The target is a proteinase inhibitor I42 chagasin domain-containing protein from Euryarchaeota, or possibly one domain of it.

Target sequence: MEITINGFWTTKAGDVDPQQSITTPVSDFRFFYQIRHDSKSRQKVITKIFLDEKEISLVHEWLSNDGKETNFFEIESKYRKPGTHSLKFQIFEPVSAAVDAGPGKMIYETDVFNLIYTE

Starting minibinder sequence: GPLERFAENLEDKVKEMIKKGASKEDILKAVDEGQKENPSIIINLDIDEKGDIEDVEVVPAMTKEEMFEKHPEIKKEVDEFLEEAARRKRR

Here is the predicted structure of the unmutated complex.
Amino acid sequence: MEITINGFWTTKAGDVDPQQSITTPVSDFRFFYQIRHDSKSRQKVITKIFLDEKEISLVHEWLSNDGKETNFFEIESKYRKPGTHSLKFQIFEPVSAAVDAGPGKMIYETDVFNLIYTE
Amino acid sequence: GPLERFAENLEDKVKEMIKKGASKEDILKAVDEGQKENPSIIINLDIDEKGDIEDVEVVPAMTKEEMFEKHPEIKKEVDEFLEEAARRKRR
């Protein structure tokens, strides 16, 4: 299975296409990403999201058969400080295909993306 | 719609489980059962500094097009941003 995340976006930065670097005010807290894949069957994946190398989110979803799955995550105000922050995504198979007991084997990892907070 | 209501109800249930100190295993089991019932939901678990689950969001899976249709306030924000960017490029 080919699987990727090519970037992220926010509605306040205006682009609805994935970007690898975004500059936005510290008030901006909701960001979106898209999993692209060629899976021929509906498959469950778990995505870990890291802000400044710290895991902040664990996302459980079934991959759609249309090869695109859009999702979002939020960053708490205590982490939204001016400056350059790193974002990284890791995609895992669940420990068991029958029961989701959390992330098992990592199947994809992004490069580091940049989130630049102003103000 | 019915999927949104299912998502809201599951979210409330899992939030209550977190508040009552349910184990990570019990939370994941509830998530798994919910997604087996409705595979078209996405579950986002917020993780604290200790690696524990501190919050949850449950939403219907959607494309960019569906997101804009269901959340016109988000589309409006994007449209306003793109108009501003276009003005800057024309100057």
């Amino acid at each position: 299975m080919e699987i990727t995340i090519n970037g992220f976006w926010t509605t306040k930065a205006g682009d609805v296409d994935p970007q690898q670097s975004i500059t936005t005010p510290v008030s901006d807290f909701r960001f979106f990403y898209q999993i692209r894949h060629d899976s021929k069957s509906r498959q469950k994946v778990i995505t870990k999201i890291f802000l400044d190398e710290k895991e902040i989110s664990l996302v459980h979803e079934w991959l759609s058969n249309d090869g695109k799955e859009t999702n979002f995550f939020e960053i708490e105000s205590k982490y939204r400080k001016p400056g350059t922050h790193s974002l990284k995504f890791q995609i895992f198979e669940p420990v068991s295909a029958a029961v989701d007991a959390g992330p098992g084997k990592m199947i994809y990892e992004t490069d580091v993306f940049n989130l630049i907070y102003t103000e | 719609g019915p999927l949104e209501r299912f998502a809201e109800n599951l979210e409330d249930k899992v939030k209550e489980m977190i508040k009552k100190g349910a184990s990570k295993e019990d939370i994941l089991k509830a998530v798994d059962e919910g997604q087996k019932e409705n595979p078209s939901i996405i579950i986002n678990l917020d993780i604290d500094e200790k690696g524990d689950i501190e919050d949850v969001e449950v939403v219907p899976a959607m494309t960019k097009e569906e997101m804009f249709e269901k959340h016109p306030e988000i589309k409006k924000e994007v449209d306003e941003f793109l108009e501003e960017a276009a003005r800057r490029k024309r100057r």

Every structure and every change in binding described here is a computational prediction, and none has been checked by measurement.

The first mutant combines p.Leu28Gln, p.Asn44Ala and p.Phe81Lys. Introduced into the starting binder, these swaps are a large setback for predicted binding. Binder Leu28 originally rests against target Ala101, while binder Asn44 hydrogen-bonds to target Ser57 and touches Val59; binder Phe81 has no consistent partner. Glutamine is less suited to a nonpolar contact, and alanine has no side-chain hydrogen bond to offer. Either could matter, but the mutant cannot be placed reliably on the target. The starting sequence remains the working design.

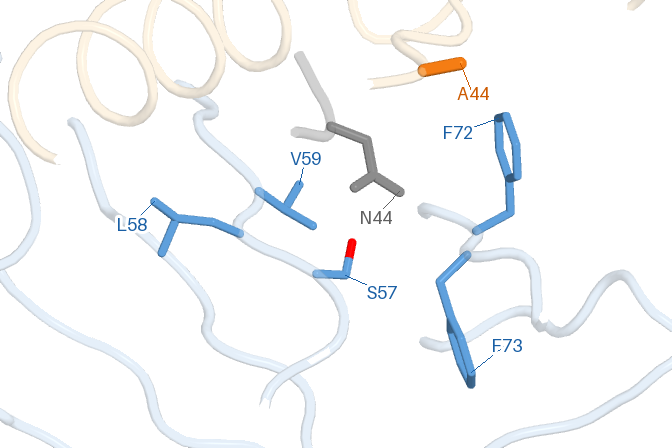
The p.Asn44Ala swap is overlaid near target Ser57, Val59 and Phe72, with the old side chain gray, the new one orange and target residues blue. Only one of the repeated predictions is pictured each time, with dashes for its possible hydrogen bonds; the text follows the consensus of the predictions, so the two can differ.

The pairing of p.Glu25Lys with p.His71Phe is likely a major setback. Neither Glu25, in the binder's second helix, nor His71, in one of its loops, contacts the target steadily. The contacts therefore do not explain why the mutant lacks a convincing bound arrangement, and the pair is set aside.

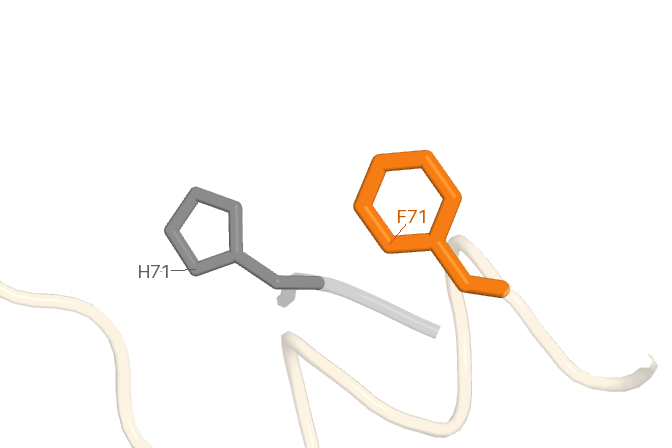
The p.His71Phe swap is shown with no target residue close enough to draw.

In silico, p.Gln35His, p.Ala61Lys and p.Ile74Asn together should raise affinity for the target. In the binder's second helix, Gln35 hydrogen-bonds to target Lys44 and the backbone of His60. Histidine gives up those bonds and lies against target Lys44, His60, Glu61 and Trp62. Binder Ala61, in a loop, only grazes target Glu69, whereas the longer, positive lysine forms a salt bridge with it and a hydrogen bond to the Trp62 backbone. Binder residue 74 touches target Thr11 both before and after. The new charge pair is a plausible source of the gain, although it is not tested alone. All three swaps enter the working design.

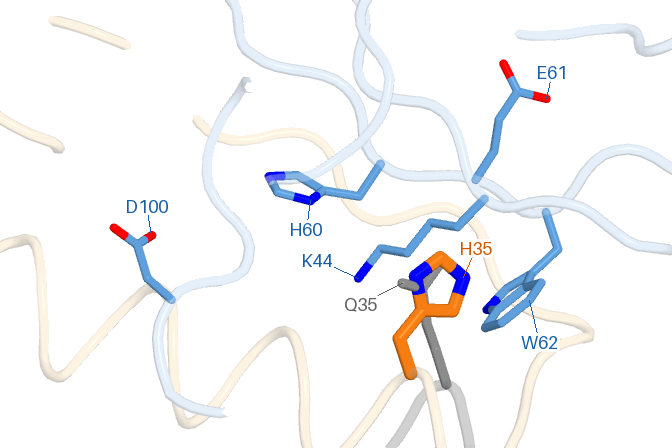
The p.Gln35His swap is shown among target Lys44, His60, Glu61 and Trp62.

When p.His71Phe and p.Val78Leu are introduced into the working design, predicted binding improves. Binder His71 by now leans on target Arg30, and phenylalanine keeps that contact while also reaching target Phe32 and Phe72, suitable neighbors for a nonpolar ring. In the binder's fourth helix, Val78 just brushes target Gly14, and leucine finds no lasting contact. Elsewhere, the backbone of binder His35 gains a hydrogen bond to target Trp62. Both swaps are kept. Since p.His71Phe also appears in the second mutant, its fortunes seem to depend on the background or the accompanying swap.

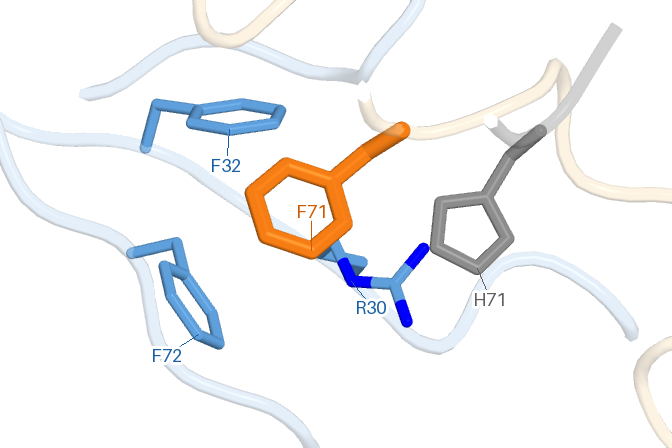
The p.His71Phe swap is shown beside target Arg30, Phe32 and Phe72.

It would seem that p.Leu45Met, p.Met67Ala and p.Arg90Asp leave predicted affinity much lower. Leu45, in the binder's first strand, pairs backbone to backbone with target Leu58 and nestles against it. In the mutant the binder shifts, and methionine meets target His60 and Trp62 instead. Shortening Met67, in the binder's third helix, removes its contacts with target Phe32, Thr70 and Asn71, while binder residue 90 has no steady partner in either form. Disturbed strand pairing and lost nonpolar packing may both contribute. None of the swaps is kept.

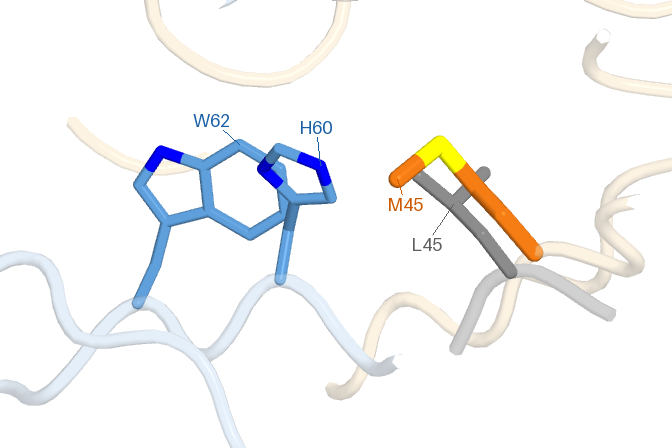
The p.Leu45Met swap is shown with target His60 and Trp62.

Under p.Asp32Val and p.Lys64Leu, modelled binding is far worse, and no dependable complex emerges. Asp32, in the binder's second helix, forms a salt bridge with target Lys44 that uncharged valine cannot make. Lys64, in the binder's third helix, lies against target Trp9, where branched leucine may fit less well than a long, flexible chain. The effects cannot be separated, and the working design stands.

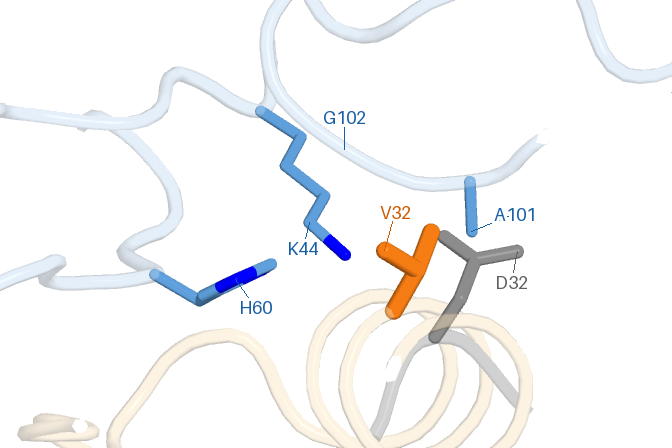
The p.Asp32Val swap is overlaid near target Lys44, His60 and Ala101.

Introduced into this binder, p.Glu57Gln, p.Leu78Met and p.Arg90Ala are a setback for predicted binding. Locally the changes look harmless or helpful: glutamine removes a negative charge from the binder's second strand near target Glu74, methionine reaches target Gly14, and binder residue 90 still has no regular contact. However, binder His35 loses its contact with target Lys44 and its backbone hydrogen bond to Trp62, and binder Phe71 parts from target Phe32. These indirect losses may outweigh the local benefits, and the swaps are dropped.

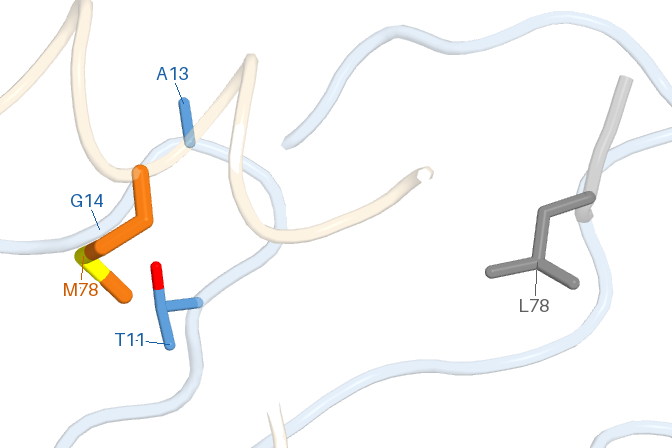
The p.Leu78Met swap is shown near target Thr11, Ala13 and Gly14.

The combination of p.Asp32Glu, p.Glu49Thr and p.Arg90Met is likely a severe setback. Binder Glu49, in a loop, only skims target Lys54 and Tyr79, and binder Arg90 has no stable partner, which draws attention to the salt bridge between binder Asp32 and target Lys44. Glutamate preserves the charge but adds a methylene group, so reach may matter here. That remains an inference, since the swaps come together and the mutant's placement is uncertain. The working design is unchanged.

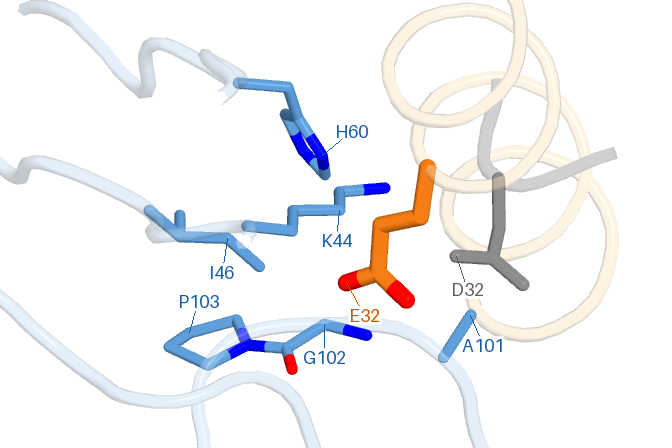
The p.Asp32Glu swap is overlaid near target Lys44, Ile46, His60 and Ala101.

In silico, p.His35Val, p.Ile43His and p.Arg90Lys should lower affinity sharply. No trustworthy complex is obtained, so only the old contacts offer clues. Valine is short and poorly suited to helices, and probably cannot cover the surface that binder His35 occupies around target Lys44 and Trp62. Ile43, in the binder's first strand, shares a backbone hydrogen bond with target His60. Histidine could make the same bond, but it favors a strand less than isoleucine does. These swaps are discarded.

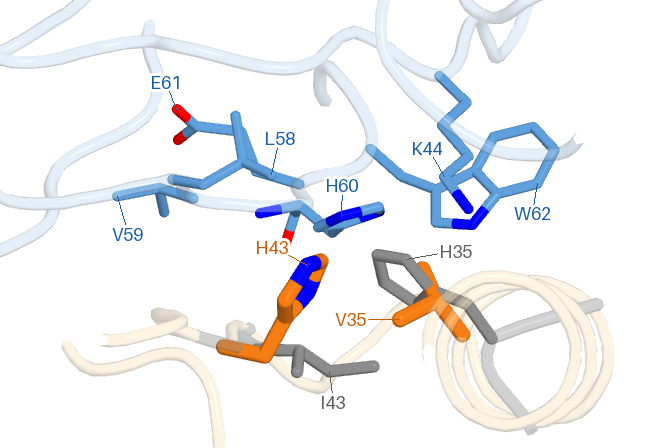
The p.His35Val and p.Ile43His swaps are overlaid near target Lys44, His60 and Trp62.

When p.Ile41Arg and p.Phe71Tyr are introduced into the working design, computed binding declines steeply, and the binder has no well-defined position. Ile41, in the binder's first strand, makes only glancing contact with target His60, and arginine puts a long, charged chain there. Tyrosine adds a hydroxyl to the binder ring that sits against target Arg30, Phe32 and Phe72. Burying either polar group without a partner could be costly, and neither swap is retained.

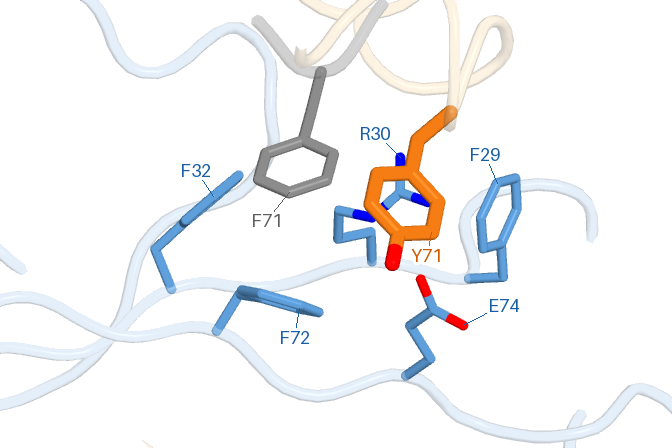
The p.Phe71Tyr swap is overlaid near target Arg30, Phe32 and Phe72.

It would seem that p.His35Asn, p.Asn44Tyr and p.Glu49Asp leave predicted affinity higher. At binder position 35, asparagine trades the broad packing of histidine for hydrogen bonds to target Lys44 and Trp62, keeping the backbone bond to Trp62. Binder Asn44 has only faint contacts at this stage, whereas tyrosine lays its ring against target Val59 and Phe72 and hydrogen-bonds to Asn71 and the Phe72 backbone. Binder Asp49 forms a salt bridge with target Lys54, which the longer glutamate hardly engages. In addition, binder Lys29 gains a hydrogen bond to the target Val99 backbone, and binder Met62 meets target Phe72. Each swap could plausibly contribute, and all three are carried forward.

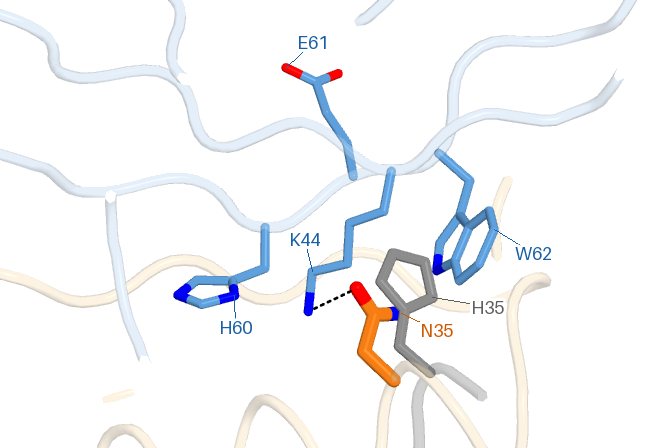
The p.His35Asn swap is shown among target Lys44, His60, Glu61 and Trp62.

Under p.Tyr44Phe and p.Asp49Asn, binding is expected to be much worse. Both swaps nearly preserve shape while altering polar chemistry. Phenylalanine lacks the hydroxyl available for bonding to target Asn71 and the Phe72 backbone, and asparagine lacks the charge that pairs with target Lys54. The mutant cannot be positioned with confidence, but the result suggests that at least one of these features is important. The working design keeps Tyr44 and Asp49.

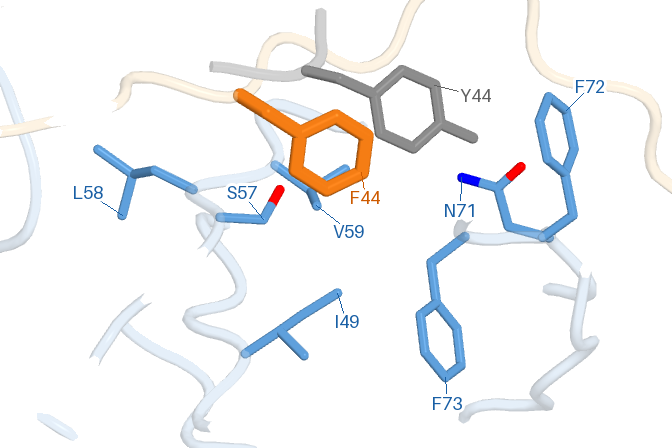
The p.Tyr44Phe swap is overlaid near target Val59, Asn71 and Phe72.

Introduced together, p.Ser40Gln, p.Phe71Gln and p.Asn74Tyr are a setback for modelled binding. Binder loop residue 40 stays at the fringe of target Arg42. Glutamine at binder position 71 loses the ring's contacts with target Arg30 and Phe72. Binder Asn74, which now hydrogen-bonds to target Arg30 and touches Phe32, gives way to a tyrosine resting on target Thr11. The binder also shifts, and its Glu54 loses a salt bridge with target Lys78. A looser fit around target Arg30 is a reasonable explanation, and the mutant is set aside.

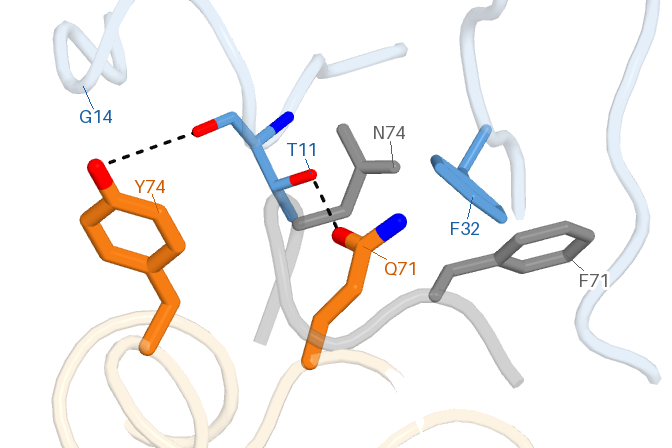
The p.Asn74Tyr and p.Phe71Gln swaps are shown with target Thr11, Gly14 and Phe32.

The pairing of p.Leu28Phe with p.Glu57Arg is likely a wash. Phenylalanine extends the second helix's contact from target Ala101 to Leu58, Gly102 and Pro103, and arginine turns a like-charge encounter with target Glu74 into a salt bridge. Against this, binder Lys29 loses its hydrogen bond to the target Val99 backbone and its contact with Ala101. The gains and losses may simply cancel, and the working design stays as it is.

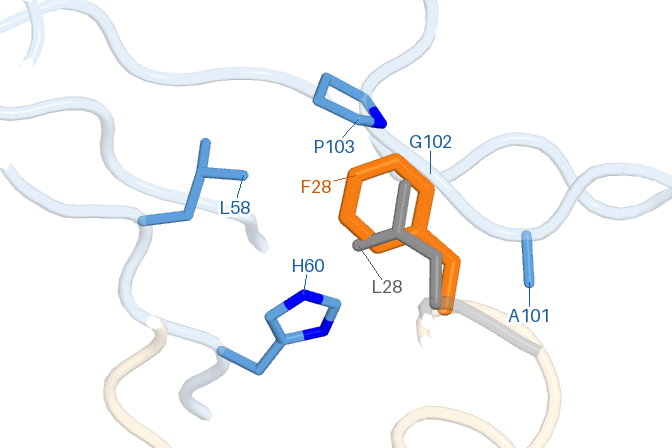
The p.Leu28Phe swap is shown beside target Leu58, Ala101, Gly102 and Pro103.

In silico, p.Glu54Leu, p.Phe71Ile and p.Glu80Phe should greatly lower affinity, leaving no reliable bound structure. Glu54, in the binder's second strand, lies near the like charge of target Glu76 but pairs with target Lys78, so leucine removes an attraction along with a repulsion. Isoleucine at binder position 71 remains nonpolar but offers no flat ring to target Arg30 and Phe72. Binder Glu80 has no persistent contact to lose. The responsible swap is not isolated, and none is adopted.

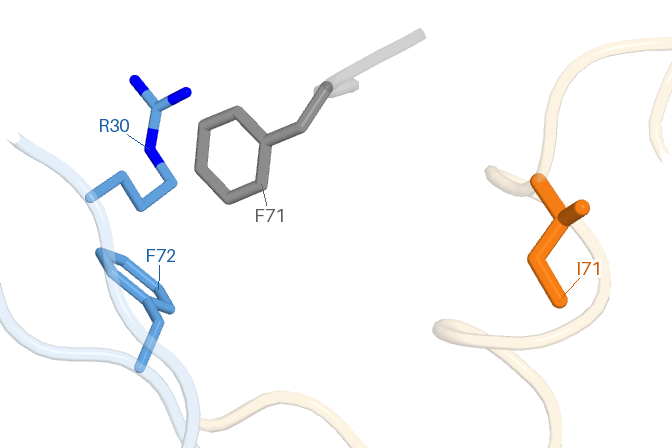
The p.Phe71Ile swap is overlaid near target Arg30 and Phe72.

When p.Glu54Leu, p.Glu77Met and p.Glu84Phe are introduced into the working design, predicted binding declines drastically, again without a credible complex. The charge that pairs with target Lys78 is removed once more. Glu77, in the binder's fourth helix, touches target Lys12 and Phe32 and forms a salt bridge with the lysine; methionine might preserve the packing but cannot replace the charge. Binder Glu84 has no steady partner. Both mutants containing p.Glu54Leu fare badly, which casts suspicion on that swap without proving it responsible. The working design is retained.

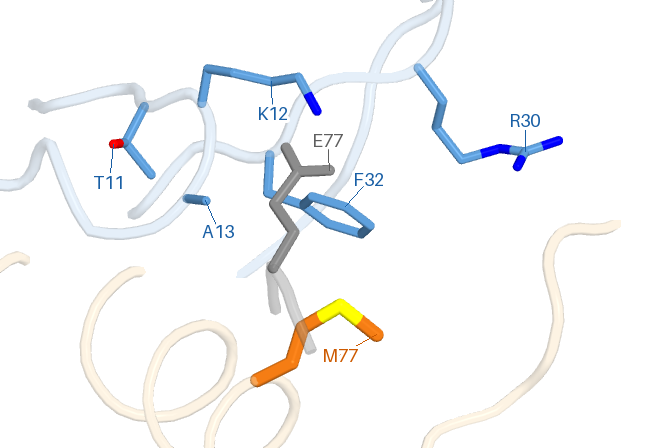
The p.Glu77Met swap is overlaid near target Lys12, Arg30 and Phe32.

It would seem that p.Leu28Glu, p.Leu45Ala and p.Asp46Phe leave computed affinity lower. Binder residue 28 moves from target Ala101 to Gly102. Binder Ala45 still pairs with and touches target Leu58, but loses the backbone hydrogen bond that leucine makes to target Ser57. Phenylalanine at binder position 46 removes a like charge near target Glu76, yet scarcely reaches target Ile56. The binder shifts, losing its hydrogen bonds to the backbones of target Val99 and Phe72 and its salt bridge with target Lys78. This displacement may account for the decline, and the swaps are not kept.

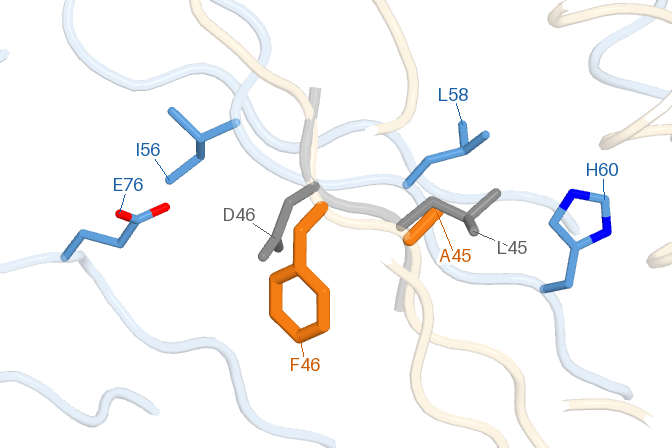
The p.Leu45Ala and p.Asp46Phe swaps are shown with target Ile56, Leu58, His60 and Glu76.

The best design overall is the eleventh mutant, which has a confidently modelled interface and is predicted to bind far better than the starting sequence. It carries p.Gln35Asn, p.Asn44Tyr, p.Glu49Asp, p.Ala61Lys, p.His71Phe, p.Ile74Asn and p.Val78Leu.

Final binder sequence: GPLERFAENLEDKVKEMIKKGASKEDILKAVDEGNKENPSIIIYLDIDDKGDIEDVEVVPKMTKEEMFEKFPENKKELDEFLEEAARRKRR

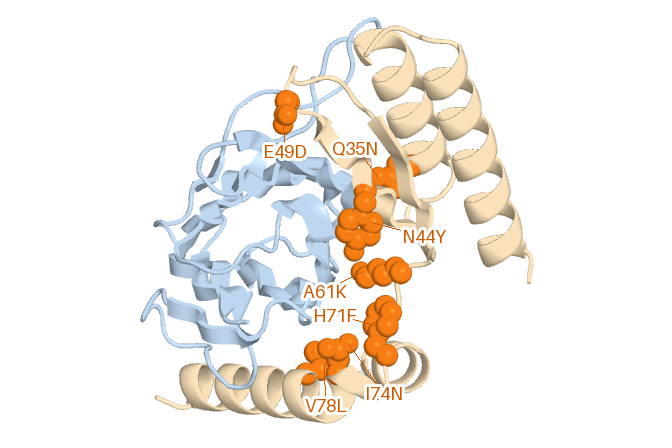
The whole final complex is shown with the target pale blue, the binder pale orange and the side chains that differ from the start as orange spheres.

The predictions favor a binder whose first strand pairs with the target backbone, joining binder Ile43, Leu45 and Ile47 to target His60, Leu58 and Ile56. On that strand, position 44 is best served by tyrosine, which combines a ring for target Val59 and Phe72 with a hydrogen-bonding hydroxyl. In the binder's second helix, the preferred residues are aspartate at 32, facing target Lys44, and a compact amide at 35, bonding to target Lys44 and Trp62. Complementary charges surround this core: binder Asp49, Glu54, Glu73 and Glu77 meet target Lys54, Lys78, Arg30 and Lys12 respectively, and binder Lys61 meets target Glu69.

The models also favor covering the target patch around Arg30, Phe32 and Phe72 with binder Met67, Phe71 and Leu78, while binder Asn74 supplies a hydrogen bond to the arginine. Binder Phe81, without a steady contact at the start, ends up against the adjoining target surface around Trp9 and Tyr33. The changes to avoid, judged always from combined swaps, are disturbing the paired strand, trimming binder Leu45 or Met67, exchanging binder Phe71 for tyrosine, glutamine or isoleucine, and neutralizing the acids that face target lysines. Even conservative swaps at binder positions 32, 44 and 49 accompany large predicted losses, and a new local contact is no assurance of a gain when others are lost elsewhere.